# Substitutions in a nanobody against Clostridium MinC

The target was the probable septum site-determining protein MinC from an unclassified Clostridium, possibly a single domain of it. The site considered here comprised a helix, several largely hydrophobic strands and their adjoining loops.

Target sequence: MRRAVKKETAKDETKEVKELGLHGIKKSFNKEIATSKTKFYKGSLRSGQKIEFEGSLVILGDVNAGAEVLAEDNVVVLGNLRGMAHAGAKGNKEAIIAAASIESAQVRIADIVKEIEKESDSEEIAKYAYVNKEGEIILTQ

Starting nanobody (VHH): QVQLVESGGGLVQAGGSLRLSCAASGSSIRDSPTGWYRQAPGKQRELVAAILASGETYYADSVKGRFTLSRDNAKNTVYLQMNSLKPEDTAVYYCNVFGERVYWGQGTQVTVSS

The predicted pose of the binder on its target:
Amino acid sequence: MRRAVKKETAKDETKEVKELGLHGIKKSFNKEIATSKTKFYKGSLRSGQKIEFEGSLVILGDVNAGAEVLAEDNVVVLGNLRGMAHAGAKGNKEAIIAAASIESAQVRIADIVKEIEKESDSEEIAKYAYVNKEGEIILTQ
Amino acid sequence: QVQLVESGGGLVQAGGSLRLSCAASGSSIRDSPTGWYRQAPGKQRELVAAILASGETYYADSVKGRFTLSRDNAKNTVYLQMNSLKPEDTAVYYCNVFGERVYWGQGTQVTVSS
Repeated sequence: MRRAVKKETAKDETKEVKELGLHGIKKSFNKEIATSKTKFYKGSLRSGQKIEFEGSLVILGDVNAGAEVLAEDNVVVLGNLRGMAHAGAKGNKEAIIAAASIESAQVRIADIVKEIEKESDSEEIAKYAYVNKEGEIILTQ
Repeated sequence: QVQLVESGGGLVQAGGSLRLSCAASGSSIRDSPTGWYRQAPGKQRELVAAILASGETYYADSVKGRFTLSRDNAKNTVYLQMNSLKPEDTAVYYCNVFGERVYWGQGTQVTVSS
């Protein structure tokens, strides 16, 4: 009989991006839940403010231009990242930076620096930064 | 895959209340940080409220005391109860989930008339 099985319209339109983001974000949040080495900062940071922690940092707010956050491990910003974020500050290249939006910002992982400039409202909004095997910071969704 | 559907927006007079819902499908949100964001015309999107897997919550200073975030794990839904609404609260409200990636809903319009 020629009746087709109904196929779900399940989307895999982000399969490649999903796989990359899955590793970074899932790993970071699992560690956040399970470890006492994560510091939660409640609030946004303004120009001239800096916070450091010998572990991972989760910012419950924005990191605005002129503000700096440094962590020995991961940095997660639940708001917008517009300032400087430094993950893996003592050399951990496996550290990641995640945010609701990575906008015009400076991101650092270990000793690697990348400046991010947004010139158009239609650009893809990066949410995740990591170091690839070539030692370069990659921004992805 | 996680899909998020916001609802509950609309037009309301200043001083009124609205309850936004963000229903998630595809994966449980129990262990994922979730948040509500808003974007007013001509402004950048801002974090309004968030809830961590632990149940710990955050509220922006502009909404603290007026907005309440809650999570119903059985319905896989996050709610934002908005009381004492002001014209300044007018915006498109989005929910998100920090799961295996950052997932966003489509947004729901909230308009507060003076």

All structures and binding effects below were predicted by computation, and none was measured. Residues were numbered sequentially along each chain, without an antibody scheme. A script made each trial's substitutions in the parent sequence, meaning the best binder up to that point.

## 1. L52N+F98I+E100M

These substitutions changed CDR2 and CDR3 of the starting nanobody, which had no reliable docking position and thus no assignable contacts. They were expected to lower affinity for the target. The variant could not be placed reliably either.

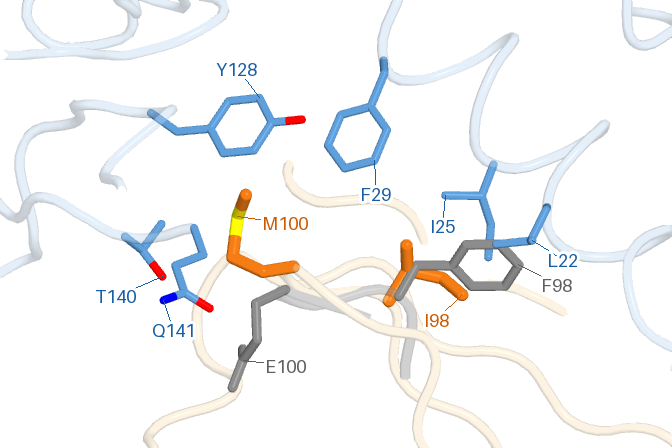
F98I and E100M near target L22, F29 and Y128, with old side chains overlaid in gray, new ones in orange and target residues in blue. Throughout, dashed lines are the polar contacts of just the one model drawn; the text follows the consensus of the predictions, so the two can differ.

## 2. A50R+T57D+R101N

CDR2 gained opposite charges, and CDR3 lost its arginine. On this prediction, the substitutions would make binding weaker. No dependable interface emerged to explain why.

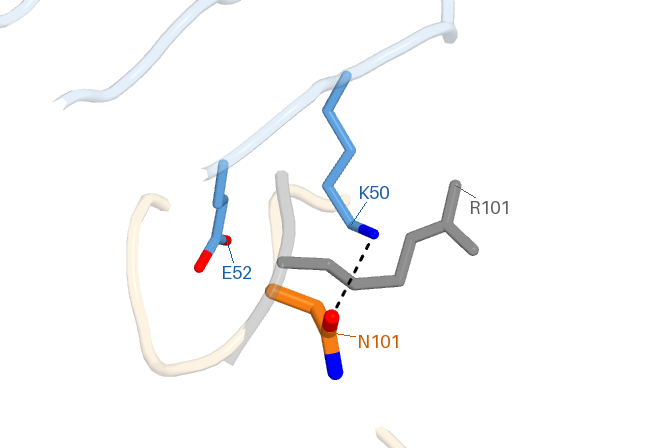
R101N overlaid near target K50 and E52.

## 3. D31N+G99M+R101G

This trial neutralized a CDR1 aspartate, put methionine in CDR3 and moved that loop's glycine. Modelled with the target, the variant was seemingly a weaker binder. Its placement stayed uncertain.

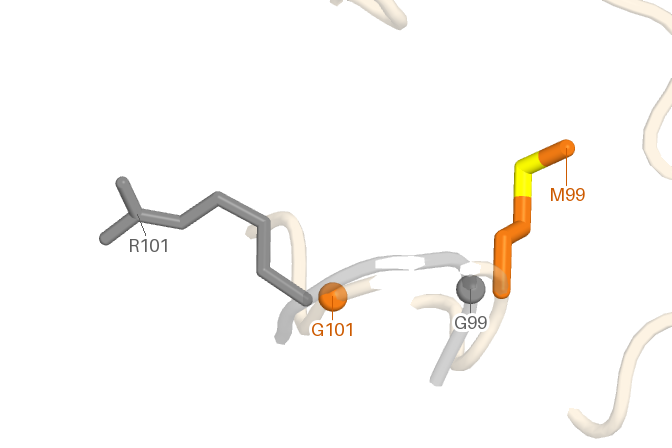
R101G and G99M overlaid, with no target residue close enough to draw.

## 4. A50S+L52R+F98Y+G99E

Every substitution made CDR2 or CDR3 more polar. Predicted binding suffered, and no trustworthy contacts pointed to a cause.

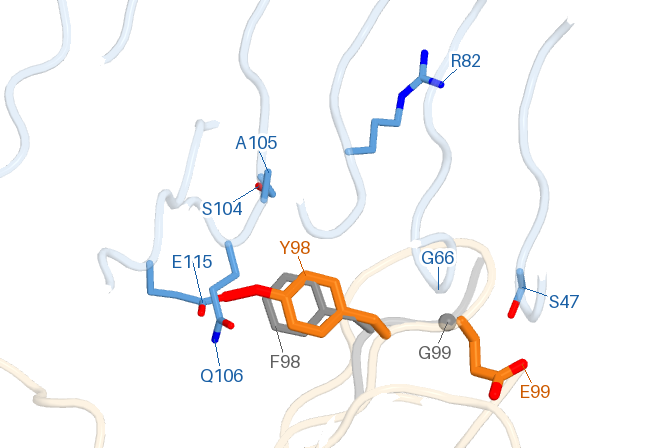
F98Y and G99E overlaid near target R82, S104 and Q106.

## 5. D31S+P33G+L52D+G99A

CDR1 lost an acid and its proline, CDR2 gained an acid, and CDR3 gained a methyl group. This made for a worse binder in the calculation, again without a settled orientation.

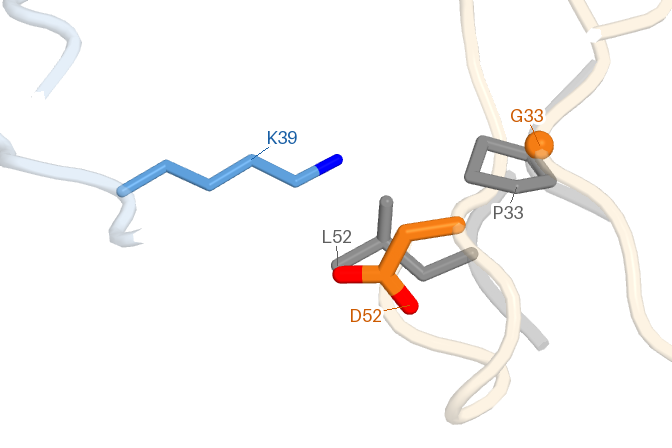
L52D and P33G overlaid near target K39.

## 6. E56N+Y58F+G99F

CDR2 gave up a charge and a hydroxyl, while CDR3 took on another aromatic ring. Affinity was expected to fall. The complex was too uncertain to interpret.

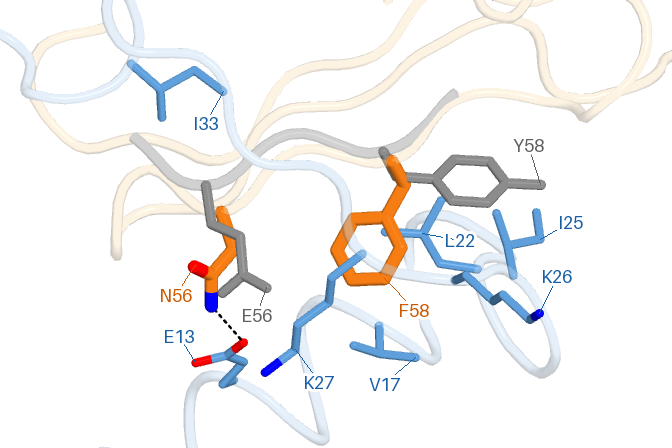
Y58F and E56N overlaid near target L22, I25 and K27.

## 7. T57D+Y58L+F98Y+G99T

Adjacent pairs changed in both CDR2 and CDR3. By this prediction, binding would be weaker, although where the variant sat remained unresolved.

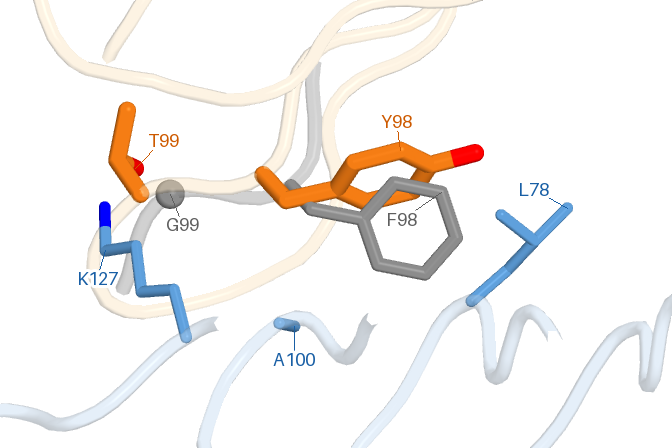
F98Y and G99T overlaid near target L78, A100 and K127.

## 8. D31M+E100R+R101Q

These CDR1 and CDR3 substitutions shifted the binder's net charge in the positive direction. The modelled variant appeared to bind more weakly and found no clear docking site.

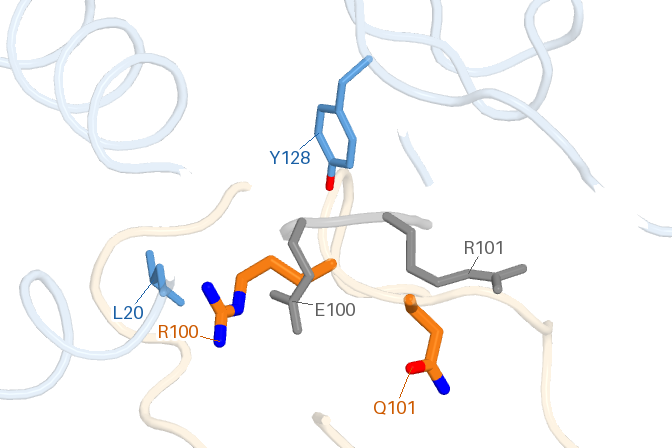
E100R and R101Q overlaid near target L20 and Y128.

## 9. D31S+Y58K+Y103E

Tyrosines in CDR2 and CDR3 became charged residues, and the CDR1 aspartate became serine. Computed binding suffered, for no reason the structure could establish.

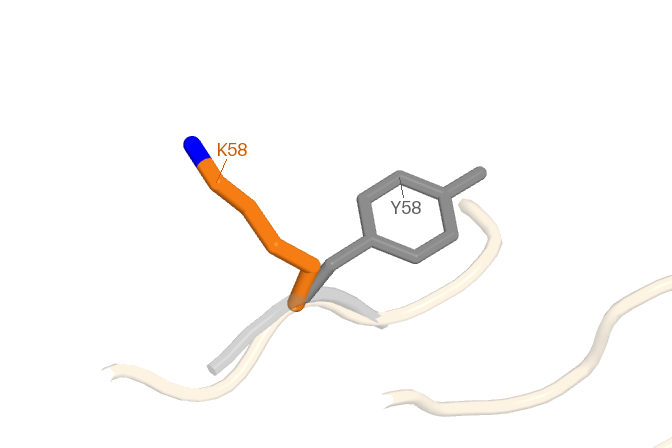
Y58K overlaid, with no target residue within drawing range.

## 10. L52R+T57A+Y103A

Arginine entered CDR2, and a threonine and a tyrosine were trimmed to alanine. Against the target, this made for a worse predicted binder, with no credible contacts to examine.

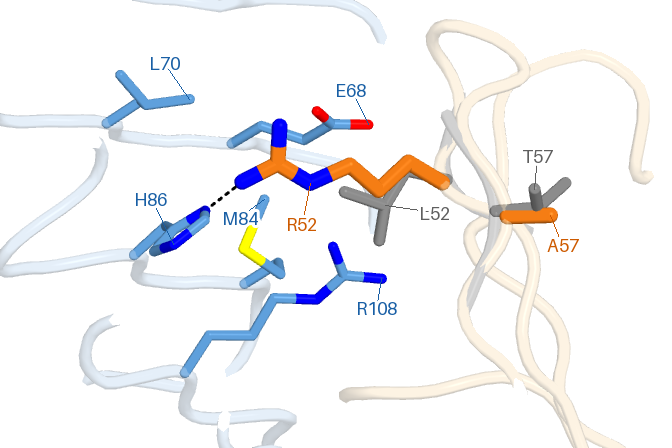
L52R and T57A overlaid near target E68, M84 and H86.

## 11. D31Y+L52R+Y58G+G99S

All three loops changed, with CDR1 gaining a tyrosine and CDR2 losing one. The set was expected to lower affinity. Its binding geometry remained undefined.

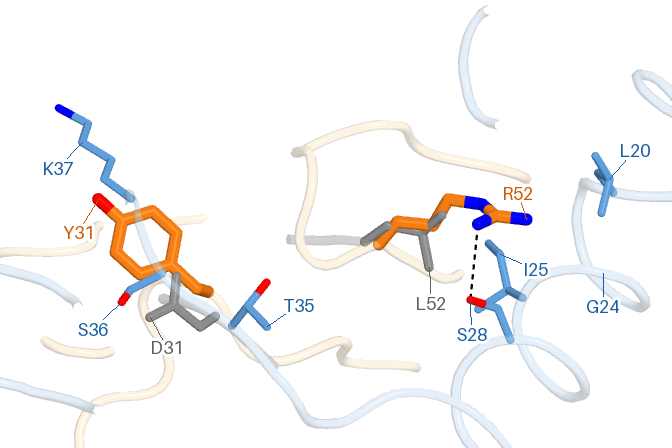
L52R and D31Y overlaid near target I25, S28 and K37.

## 12. D31S+Y58V+F98V

Valines replaced aromatic residues in CDR2 and CDR3, alongside a new serine in CDR1. On this prediction, the changes would weaken binding. Without a firm placement, the cause stayed open.

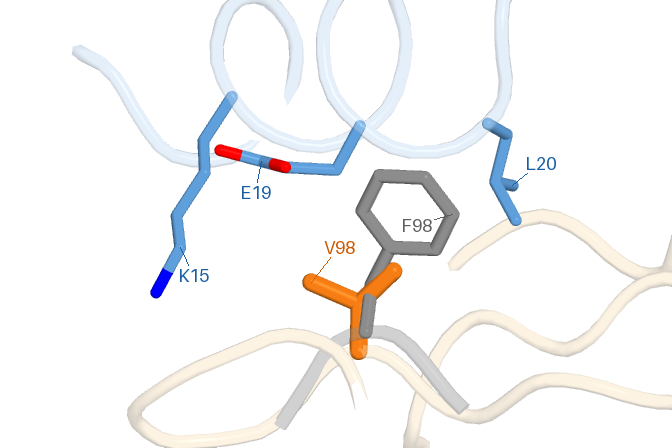
F98V overlaid near target K15, E19 and L20.

## 13. E56T+G99V+E100Y

Glutamates in CDR2 and CDR3 became neutral residues, and the CDR3 glycine became valine. The modelled variant seemed a weaker binder and was no more convincingly docked. The starting nanobody remained the parent sequence.

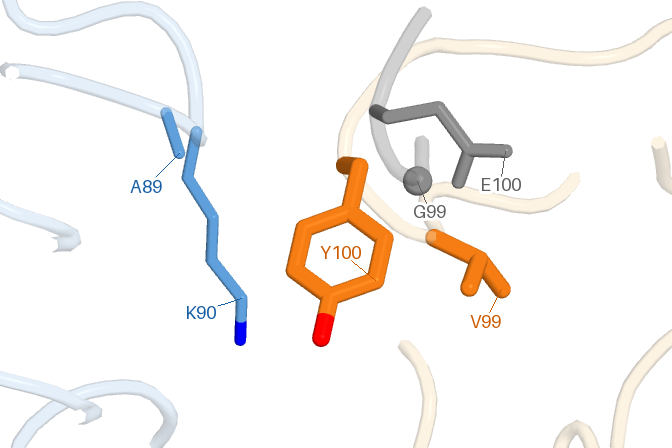
E100Y and G99V overlaid near target A89 and K90.

## 14. A53P+E100D+R101G

Proline entered CDR2, while CDR3 received a shorter acid and a glycine. None of the old residues had assignable contacts. Predicted binding improved, and the variant became the parent sequence.

The nanobody now had a definable position, yet binder D100 only grazed target K27, and P53 and G101 made no consistent contact. The benefit was probably indirect, perhaps through loop shape, since proline restricts a backbone and glycine frees it. No single substitution could be credited, and R101G had also been part of the losing set in trial 3.

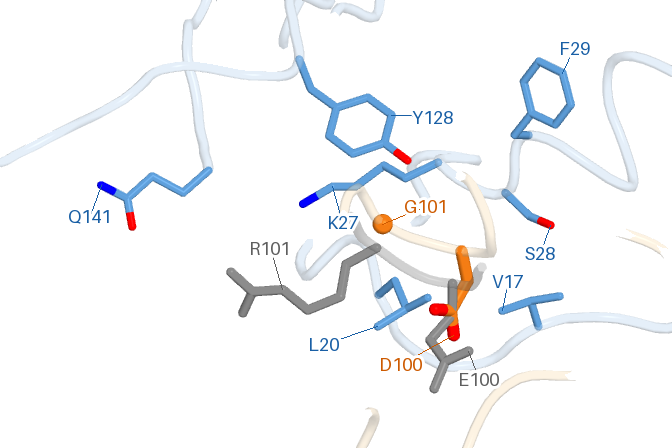
E100D and R101G near target K27, S28, F29 and Y128.

## 15. S32V+P33I+T34V+L52I

In CDR1, S32 had brushed target N30, P33 had rested against target F29 and L78, and T34 had lacked a regular partner. In CDR2, L52 had contacted target F40 and L60. The substitutions made for a better predicted binder and were carried forward.

Binder I33 kept the proline's partners and also reached the target's own I33, in the helix. Binder V32 and V34 behaved like their predecessors, while I52 retained only target F40. Isoleucine at binder position 33 plausibly covered more hydrophobic surface, but its contribution was not isolated.

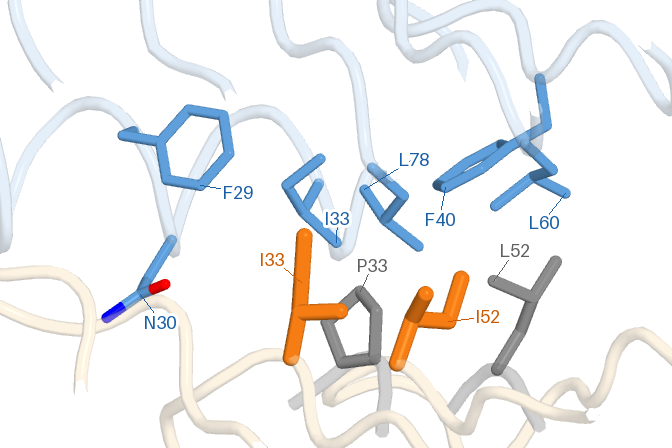
P33I and L52I near target F29, I33, F40, L60 and L78.

## 16. G99M

In CDR3, G99 had made only glancing contact with target K26 and Y128. G99M was expected to raise affinity greatly, and it joined the parent sequence.

Binder M99 formed a main-chain hydrogen bond with the backbone of target F29. Elsewhere, binder I33 gained contact with target V58, P53 with target F40, and framework W104 with target K127, while binder F98 lost target A100.

Because the hydrogen bond did not involve the side chain, methionine may have helped by favoring a suitable loop conformation. Any such effect apparently depended on context: every earlier replacement of G99, including methionine in trial 3, had lost when combined with other substitutions in the starting nanobody.

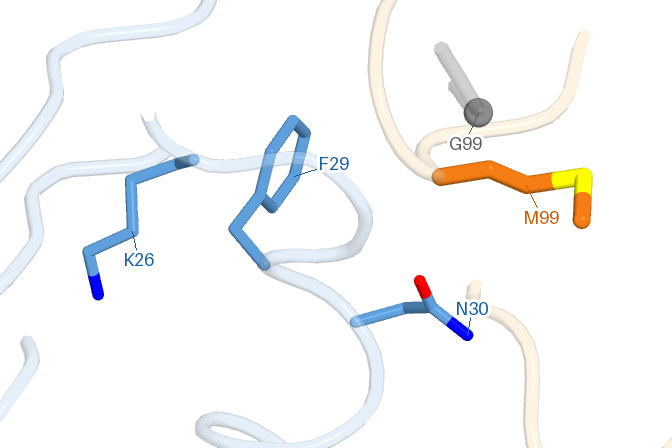
G99M near target K26, F29 and N30.

## 17. I33D+Y58R+F98S

Binder I33 had lain against target V58 and L78, and binder Y58 against target K42 and L60. Binder F98 had nestled among target F29, V76, L78, A98 and A99. On this prediction, the substitutions would make binding far weaker, so the parent sequence stood.

The variant could no longer be docked reliably. Aspartate probably put a charge against nonpolar surface, arginine may have repelled target K42, and serine could hardly fill the space of a phenyl ring. The trial did not separate these effects.

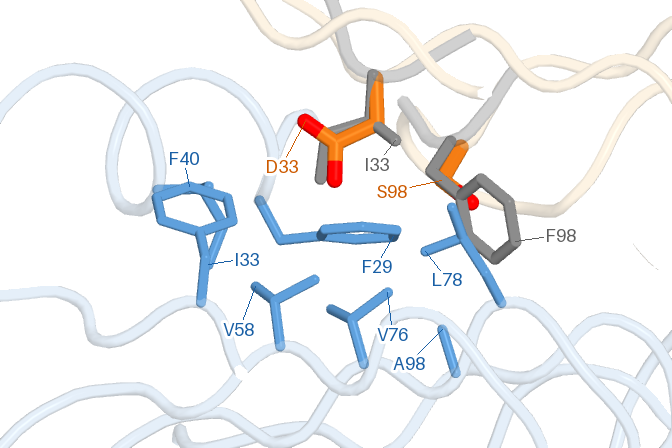
F98S and I33D laid onto the parent complex near target F29, V58, V76 and L78.

## 18. F98Q

Glutamine replaced the CDR3 phenylalanine that had occupied the patch formed by target F29, V76, L78, A98 and A99. Modelled in complex with the target, the variant was seemingly a much weaker binder, and it was not kept.

Binder Q98 only skimmed target F29, V76 and L78, and the nanobody shifted. Binder P53 lost target A34, and V102 lost target K127. In exchange, binder I33 reached target F40, Q44 hydrogen-bonded to target E103, and R45 made a backbone hydrogen bond with target N80, but these did not compensate.

This single substitution suggested that the patch favored a large nonpolar ring over a polar amide. Isoleucine, tyrosine and valine had appeared here only in losing combinations without reliable structures, which left their individual merits unknown.

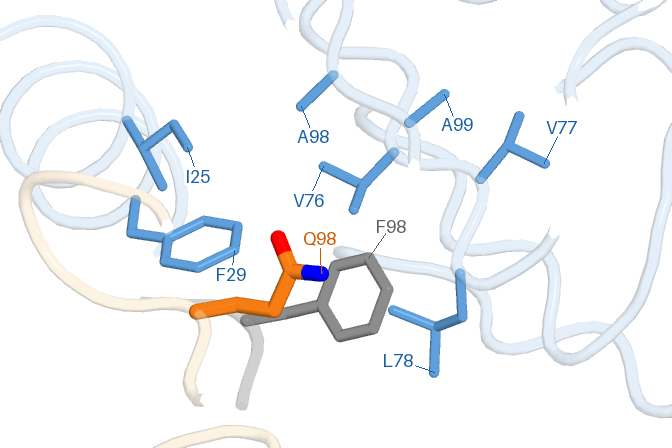
F98Q near target F29, V76, L78, A98 and A99.

## The best design and what the target favored

The best design came from trial 16 and was predicted to bind far better than the start. It carried S32V+P33I+T34V+L52I+A53P+G99M+E100D+R101G.

Final sequence: QVQLVESGGGLVQAGGSLRLSCAASGSSIRDVIVGWYRQAPGKQRELVAAIIPSGETYYADSVKGRFTLSRDNAKNTVYLQMNSLKPEDTAVYYCNVFMDGVYWGQGTQVTVSS

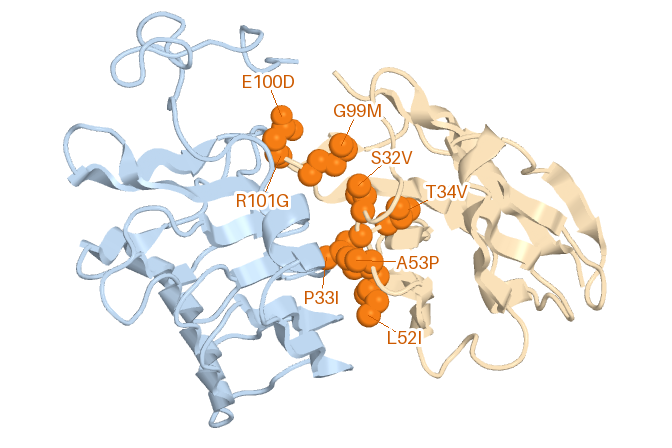
The whole final complex, with the target in pale blue, the binder in pale orange and side chains differing from the start as orange spheres.

The predictions favored nonpolar side chains over the target's hydrophobic strands. The clearest case was phenylalanine at binder position 98, set between those strands and target F29. Beside it, methionine at 99 was preferred to glycine, with its backbone bonded to F29. Binder I33 covered target V58 and L78, while I52 and P53 met target F40, although these residues were only introduced in combinations.

Unchanged residues completed the modelled interface. Binder E56 formed a salt bridge with target K42, and Y58 lay against target K42 and L60. From the framework, Y37 hydrogen-bonded to the backbone of target L78 and Q44 to target R82, while L47 covered target L60 and L78. Binder V102 and W104 leaned on target K127.

Overall, the predictions favored keeping this hydrophobic center and its surrounding hydrogen bonds, with an acid facing target K42. They argued most directly against glutamine at binder position 98 or a return to glycine at 99 and, less certainly, against serine at 98, an acid at 33 or a positive charge at 58.